# Fitting an antibody to a DUF4351 protein

One lysine stands out on the helical surface of this target, a DUF4351 domain-containing protein from Marinitoga. In the starting model, two acidic side chains and a backbone carbonyl from an antibody Fv converge on it.

Target: MFENFVKAIDESLKESFEKGIEKGIFKGEKYMAINIARNLLFKRFGNKITPYLNNLDNLDIKTIEDLTNNIFDITLEDAIKILKNS

Starting Fv: VH: QVQLQQSGPELVRPGVSVKISCKGSGYTFTEEAMHWVKQSHAESLEWIGVIDPEDGVTNYNQKFKDKATMTVDISSSTAYLELARLTSEDSAIYYCARPEGYIPGFAYWGQGTLVTVSS VL: DIVMTQTPKFLLVSAGDKVTITCKASQSVATFLTWYQQKPGQSPKLLIYYASTRYAGVPDRFTGSGYGTDFTFTISTVQAEDLAVYFCQQNFYLPYTFGGGTKVEIK

Predicted starting complex, target first:
């Protein structure tokens, strides 16, 4: 009886910890995607893109990765349009 | 030769507003965004915000969102900073500054506008 | 907001000494770290951008290094005309933020 109660509590704590790790990994991936995109967008477009770069925070990770994957093919106007639609 | 020429010093009473000008010359005014910086004392620089002169889009430091209003007049190549409801804490030197193309940071600075709020 | 912690706040040195100033960012700013010099009565002047690249006309004695959160600025052989306040600034996230400055005085 007592051992089963202790095991149930321990298993609940492990599950909460693992969910916290998964949440942290997803946020870390978006954080890195944003930082890569900031760097590439600035290198491609210079200071003209600066007013819009914080809007990356509002985009989903797929859109952010599409920006970086297409960095040599997009125009400044297209990049600003995408950033404004966040 | 890029130059940023600011309006002269202001001595004002608390509660009024002031509008500082910054005239850009030696470049196409719309090719670079204009930034504003507050210097409260020799060792305190604060970024106020940026305005894109091409479309008027602004990004403000949240600290200054209710204090500062940035505008531009493309026809005169002039940026403006309006400071509202002035207090003694607004006494500072205010700079306009712009970057250079692909170089981060501010390659060009105005000479600064001293604002003194006295009671 | 990204906090820039600049140390030291004050240096009194002799001509020919090496000056070292550090800036620490509260989160990564990659290489987007700029150093300025402000001489008395003047506007700031850009010295170094991208952490380590000297702006045009800046003497070789001014160097910068770092990536991410830890950045260093060095004057290898300080001269009398280097009397100034030096600032770091991160240019990665808005709002841009400055270090608290380092006043360098020459004996």
């Amino acid at each position: 009886m007592f051992e089963n109660f202790v095991k149930a509590i321990d298993e609940s704590l492990k599950e909460s910890f693992e969910k916290g790790i998964e949440k942290g990994i997803f946020k870390g991936e978006k954080y890195m995607a944003i930082n890569i995109a900031r760097n590439l967008l600035f290198k491609r477009f210079g200071n003209k893109i600066t007013p819009y770069l914080n809007n990356l925070d509002n985009l989903d990770i797929k859109t952010i990765e599409d920006l970086t994957n297409n960095i040599f093919d997009i125009t400044l106007e297209d990049a600003i349009k995408i950033l404004k639609n966040s | 030769q890029v130059q940023l020429q600011q309006s002269g010093p202001e001595l004002v009473r608390p509660g009024v507003s002031v509008k500082i000008s910054c005239k850009g010359s030696g470049y196409t005014f719309t090719e670079e965004a204009m930034h504003w910086v507050k210097q409260s004392h020799a060792e305190s620089l604060e970024w106020i915000g940026v305005i894109d002169p091409e479309d008027g889009v602004t990004n403000y430091n949240q600290k200054f969102k209710d204090k500062a209003t940035m505008t531009v007049d493309i026809s005169s190549s002039t940026a403006y900073l309006e400071l509202a409801r002035l207090t003694s804490e607004d006494s500072a030197i205010y700079y306009c500054a712009r970057p250079e193309g692909y170089i981060p940071g501010f390659a060009y600075w105005g000479q600064g506008t001293l604002v003194t709020v006295s009671s | 907001d990204i906090v820039m912690t600049q140390t030291p706040k004050f240096l009194l040195v002799s001509a020919g000494d090496k000056v070292t100033i550090t800036c620490k960012a509260s989160q990564s700013v990659a290489t987007f770290l700029t150093w300025y010099q402000q001489k008395p009565g003047q506007s700031p002047k850009l010295l170094i951008y991208y952490a380590s690249t000297r702006y045009a006309g800046v003497p070789d004695r001014f160097t910068g290094s770092g990536y991410g959160t830890d950045f260093t600025f060095t004057i290898s052989t300080v001269q009398a005309e280097d009397l100034a306040v030096y600032f770091c600034q991160q240019n990665f996230y808005l709002p841009y933020t400055f270090g608290g400055g380092t006043k360098v005085e020459i004996k």

All structures and outcomes here come from computational prediction, with nothing measured at the bench. HC and LC mark the antibody's heavy and light chains, each numbered sequentially, and other residues belong to the target, whose lysine above is K48. Each mutant is compared with the reference, the best design so far.

## 1. LC F32

Problem: What does LC F32->Y do in CDR-L1?

Solution: The modelled interface improves, and this mutant becomes the reference. Tyrosine keeps phenylalanine's packing against target N39 and F42 and adds a hydrogen bond to N39. A hydroxyl-bearing ring plausibly suits this partly polar, partly aromatic patch.

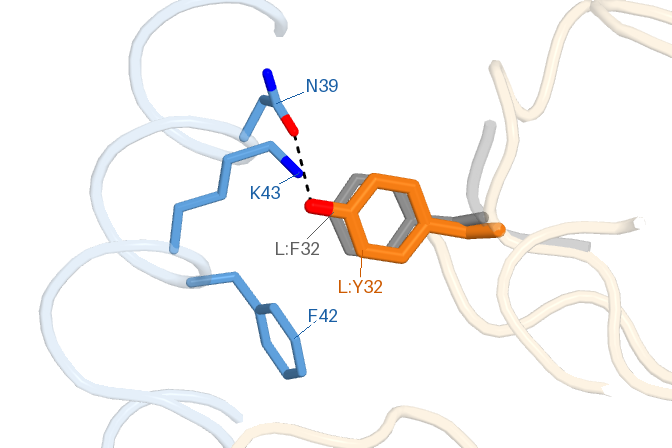
LC F32->Y beside target N39, F42 and K43, with the old side chain gray, the new one orange and target residues blue. Dashes in these pictures mark polar contacts in a single prediction; the discussion ignores those that don't recur across predictions.

## 2. HC E31 and G101

Problem: How do HC E31->I in CDR-H1 and HC G101->S in CDR-H3 fare together?

Solution: The pair is computed to be unfavorable and is dropped. Either residue at HC 31 only grazes target K48. Serine preserves glycine's backbone hydrogen bonds to target N47, and HC E100 adds another, so the contacts leave the decline unexplained.

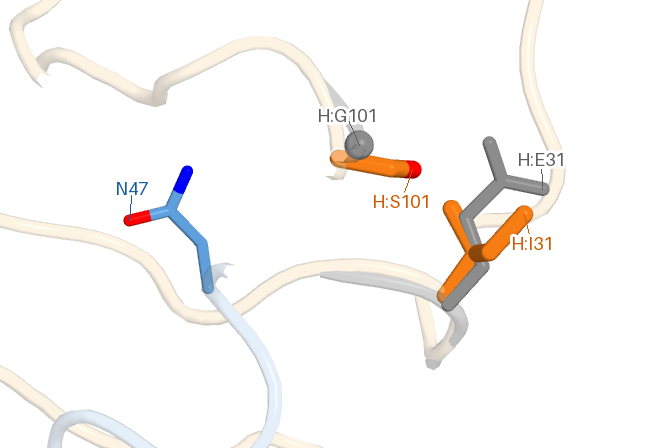
HC G101->S and HC E31->I, with target N47.

## 3. HC V50

Problem: What follows from HC V50->A in CDR-H2?

Solution: The mutant is far inferior by the score, so valine stays. HC V50 packs against target P51, whereas the alanine mutant cannot be placed reliably on the target. Losing two methyl groups may remove important support for the proline ring.

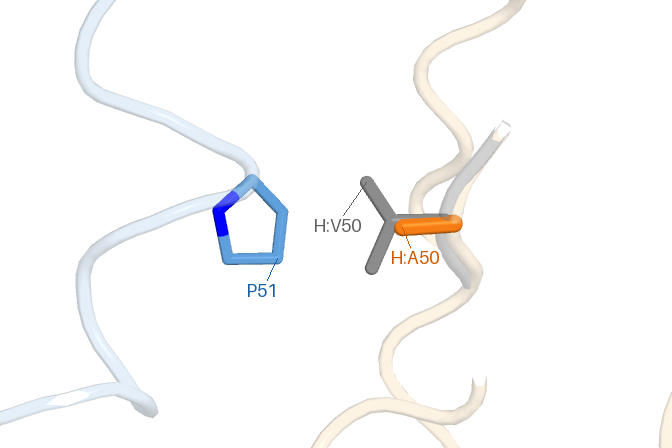
HC V50->A near target P51, with the mutant overlaid on the earlier pose.

## 4. LC T31 and Y93

Problem: What happens with LC T31->D in CDR-L1 plus LC Y93->I in CDR-L3?

Solution: Together they are predicted to strengthen binding, and both enter the reference. Isoleucine gives up tyrosine's hydrogen bond to target N35 but still rests against R38. Aspartate brushes target K43, where threonine had no stable contact, and LC Y32 gains a hydrogen bond to that lysine. The nearby negative charge may help position K43, though neither change can be credited alone.

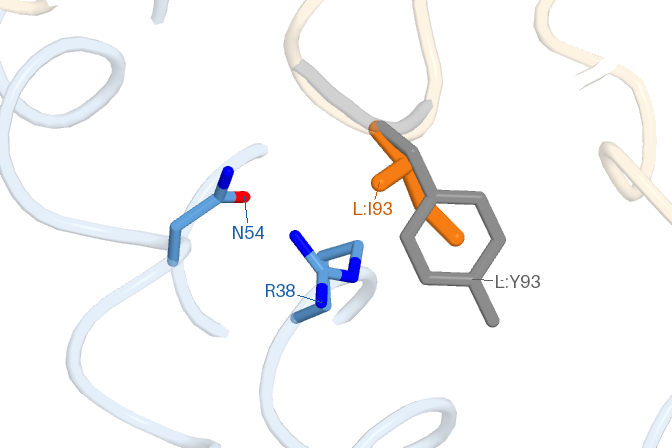
LC Y93->I near target R38 and N54, with the old binder overlaid on the new pose.

## 5. LC L94

Problem: What is the effect of LC L94->T in CDR-L3?

Solution: The modelled interface deteriorates sharply, and leucine stays. Leucine packs on target T50 while its backbone hydrogen-bonds to N54. Threonine still bonds to N54 but leaves T50. New packing by LC Y96 on T50 and HC D52 on target P51 does not compensate, suggesting that threonine is too small or polar here.

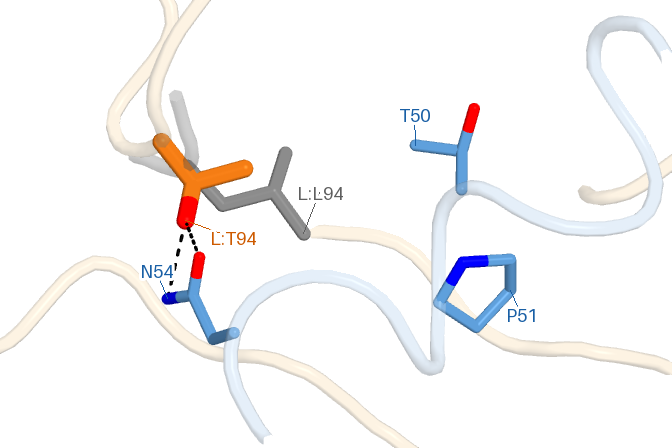
LC L94->T among target T50, P51 and N54.

## 6. LC I93

Problem: How does LC I93->E fare in the same loop?

Solution: This change is predicted to weaken binding and is set aside. Glutamate retains the packing on target R38 and adds a salt bridge to it, but LC Y32 loses its bond to target K43. An exposed salt bridge may barely repay the cost of stripping water from its charges.

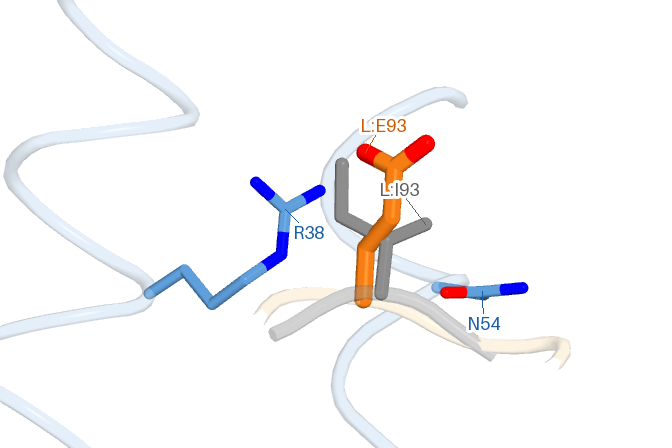
LC I93->E with target R38 and N54.

## 7. HC D52

Problem: What does HC D52->L do in CDR-H2?

Solution: The score is essentially level, so the reference stands. Aspartate's salt bridge to target K48 and hydrogen bond to Y52 give way to leucine packing on K48 and P51. HC T30 loses its bond to K48, and HC D55 its links to target Y52 and K84. Meanwhile HC N59 engages P51 and HC Y102 reaches target R44, apparently offsetting the losses.

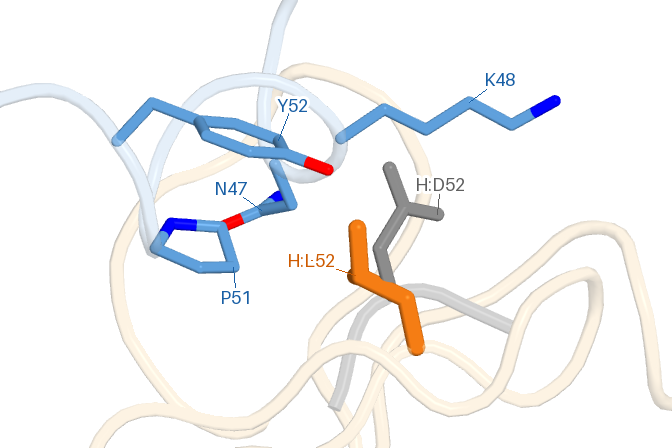
HC D52->L amid target N47, K48, P51 and Y52.

## 8. HC E31

Problem: What comes of HC E31->Q in CDR-H1?

Solution: The modelled interface is about as good as before, and the change is not kept. Glutamine, like glutamate, only skims target K48, so this peripheral charge seems to contribute little.

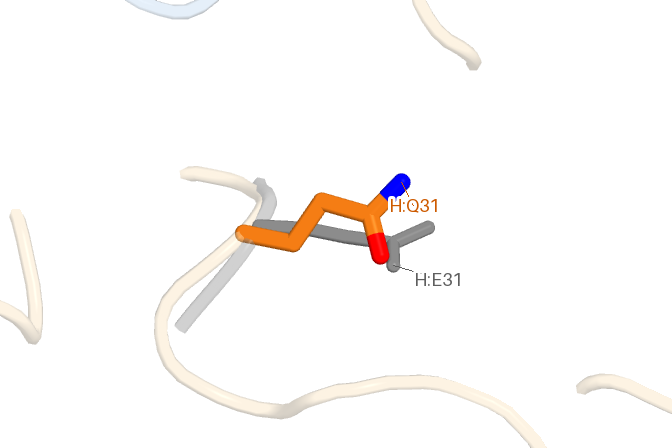
HC E31->Q, with no target residue near enough to draw.

## 9. LC Q27 and D31

Problem: How do LC Q27->N and LC D31->S combine in CDR-L1?

Solution: The mutant is inferior by the score and is discarded. The shorter side chains lose faint contacts with target Y31 and K43, respectively, and the bond from LC Y32 to K43 disappears. This fits a supporting role for aspartate, without isolating it.

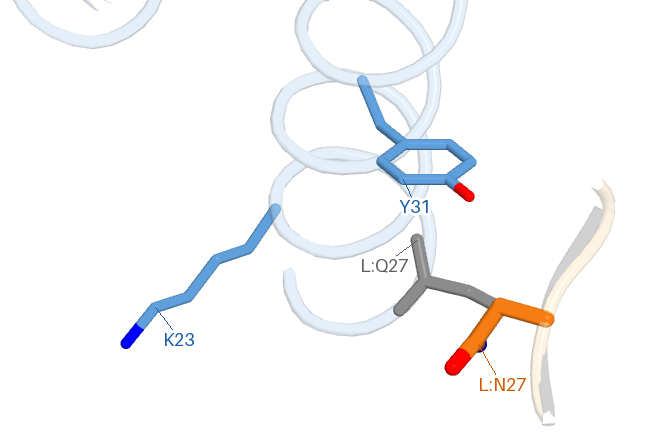
LC Q27->N near target K23 and Y31.

## 10. LC D31 and Y32

Problem: What about LC D31->I with LC Y32->W, both in CDR-L1?

Solution: The pair is computed to be strongly unfavorable, and neither change is kept. Isoleucine loses aspartate's light touch on target K43. Tryptophan still packs on target F42 but forfeits tyrosine's packing on N39 and its hydrogen bonds to N39 and K43, while HC A33 picks up packing on target P51. The lost polar network is a likely cause, though either change could contribute.

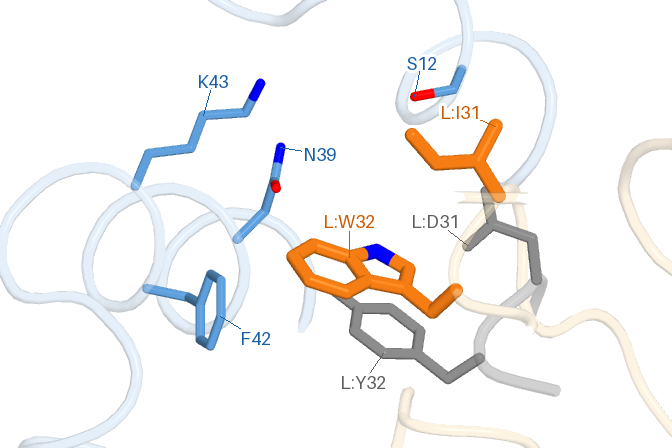
LC Y32->W and LC D31->I, with target N39, F42 and K43.

## 11. LC S28

Problem: What does LC S28->Y bring to CDR-L1?

Solution: Predicted binding is about the same, so serine remains. It has no lasting target contact, and tyrosine only brushes target Y31 and N35. LC Y50 gains a hydrogen bond to target K43, with no evident net benefit.

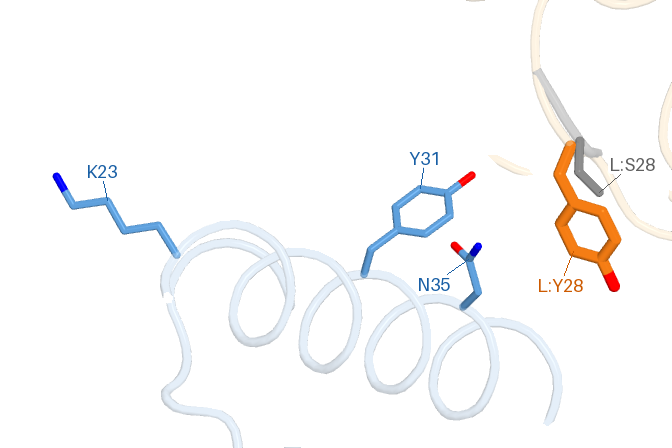
LC S28->Y near target K23, Y31 and N35.

## 12. LC Y50

Problem: What is the result of LC Y50->V in CDR-L2?

Solution: The modelled interface deteriorates, and tyrosine is retained. Its ring packs on target K43, which valine does not steadily reach. LC Y32 also loses its bond to K43, although HC Y102 gains one to the backbone of target R44. The ring may hold the flexible lysine in place.

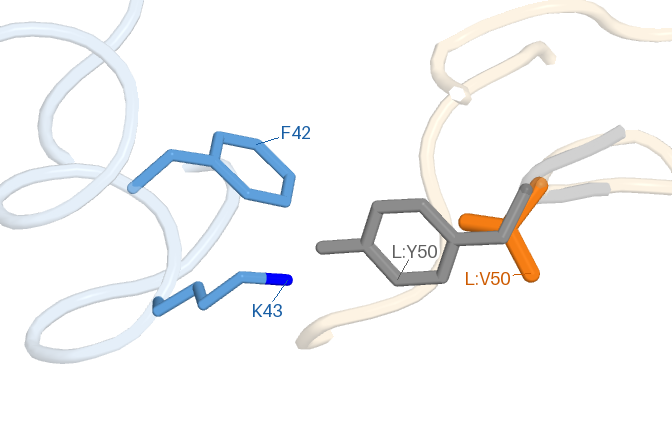
LC Y50->V beside target F42 and K43.

## 13. LC Y96

Problem: How does LC Y96->W fare in CDR-L3?

Solution: The mutant is superior by the score and takes over as the reference. Tyrosine scarcely reaches target T50, whereas tryptophan packs against it. The larger ring system probably fills spare room there.

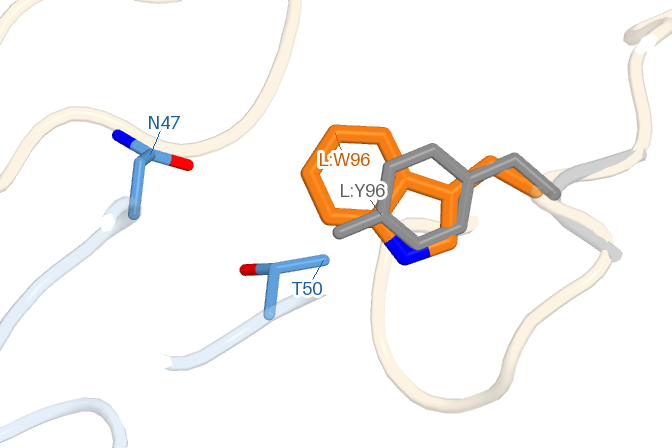
LC Y96->W with target N47 and T50.

## 14. HC A33 and LC A30

Problem: What do HC A33->V in CDR-H1 and LC A30->L in CDR-L1 do together?

Solution: They are computed to be favorable, and both join the reference. HC 33 goes from grazing target P51 to packing on N47, K48 and P51. LC 30, previously without a stable contact, now packs on target N39. Both plausibly fill gaps, but their separate contributions are unknown.

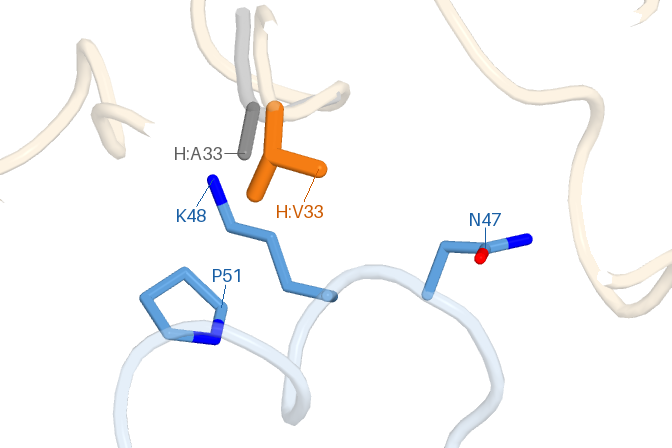
HC A33->V against target N47, K48 and P51.

## 15. HC D52 and LC L94

Problem: What follows from HC D52->E in CDR-H2 with LC L94->I in CDR-L3?

Solution: Predicted binding barely moves, and the reference stands. Glutamate keeps the salt bridge to target K48 but loses contact with Y52. HC E54 loses its own bridge to K48, while HC N59 bonds to the backbone of target P51. Isoleucine keeps the backbone bond to target N54 and packs there instead of on T50, hinting that nonpolar bulk matters more than that particular contact.

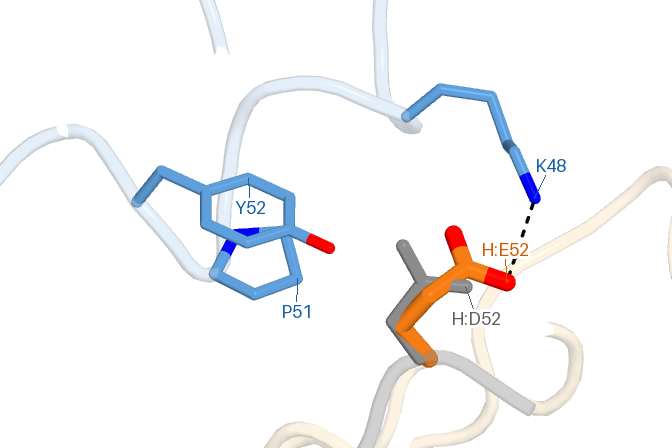
HC D52->E near target K48, P51 and Y52.

## What this target wants

The best design is mutant 14, which carries HC A33->V and LC A30->L, T31->D, F32->Y, Y93->I and Y96->W. It is far superior to the start by the score, with a confidently predicted interface.

Final Fv: VH: QVQLQQSGPELVRPGVSVKISCKGSGYTFTEEVMHWVKQSHAESLEWIGVIDPEDGVTNYNQKFKDKATMTVDISSSTAYLELARLTSEDSAIYYCARPEGYIPGFAYWGQGTLVTVSS VL: DIVMTQTPKFLLVSAGDKVTITCKASQSVLDYLTWYQQKPGQSPKLLIYYASTRYAGVPDRFTGSGYGTDFTFTISTVQAEDLAVYFCQQNFILPWTFGGGTKVEIK

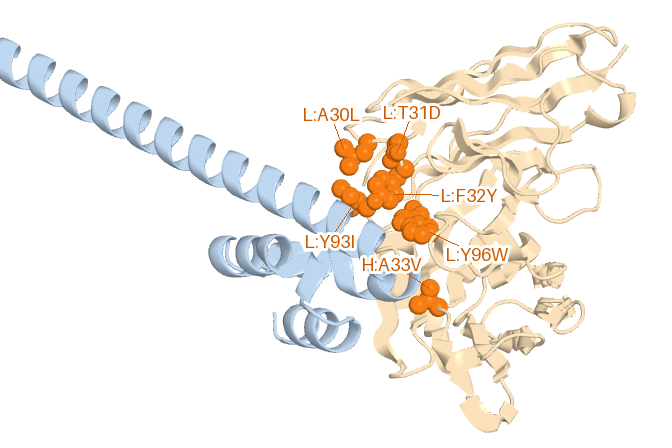
The whole final complex, with the target pale blue, the binder pale orange and side chains that differ from the start as orange spheres.

The predictions favor nonpolar bulk around target T50 and P51: valine at HC 50, tryptophan at LC 96, and leucine or possibly isoleucine at LC 94. HC V33 and LC L30 add packing, with evidence only as a pair.

Around target N39, F42 and K43, they favor tyrosines at LC 32 and LC 50, probably helped by LC D31. Against target R38, isoleucine at LC 93 does better than glutamate. CDR-H3 holds target N47 largely through backbone hydrogen bonds, and CDR-H2 offers acids to K48 and K84, although the charge at HC 52 appears replaceable.

The models argue most strongly against shrinking HC V50, putting threonine at LC 94, or pairing isoleucine at LC 31 with tryptophan at LC 32.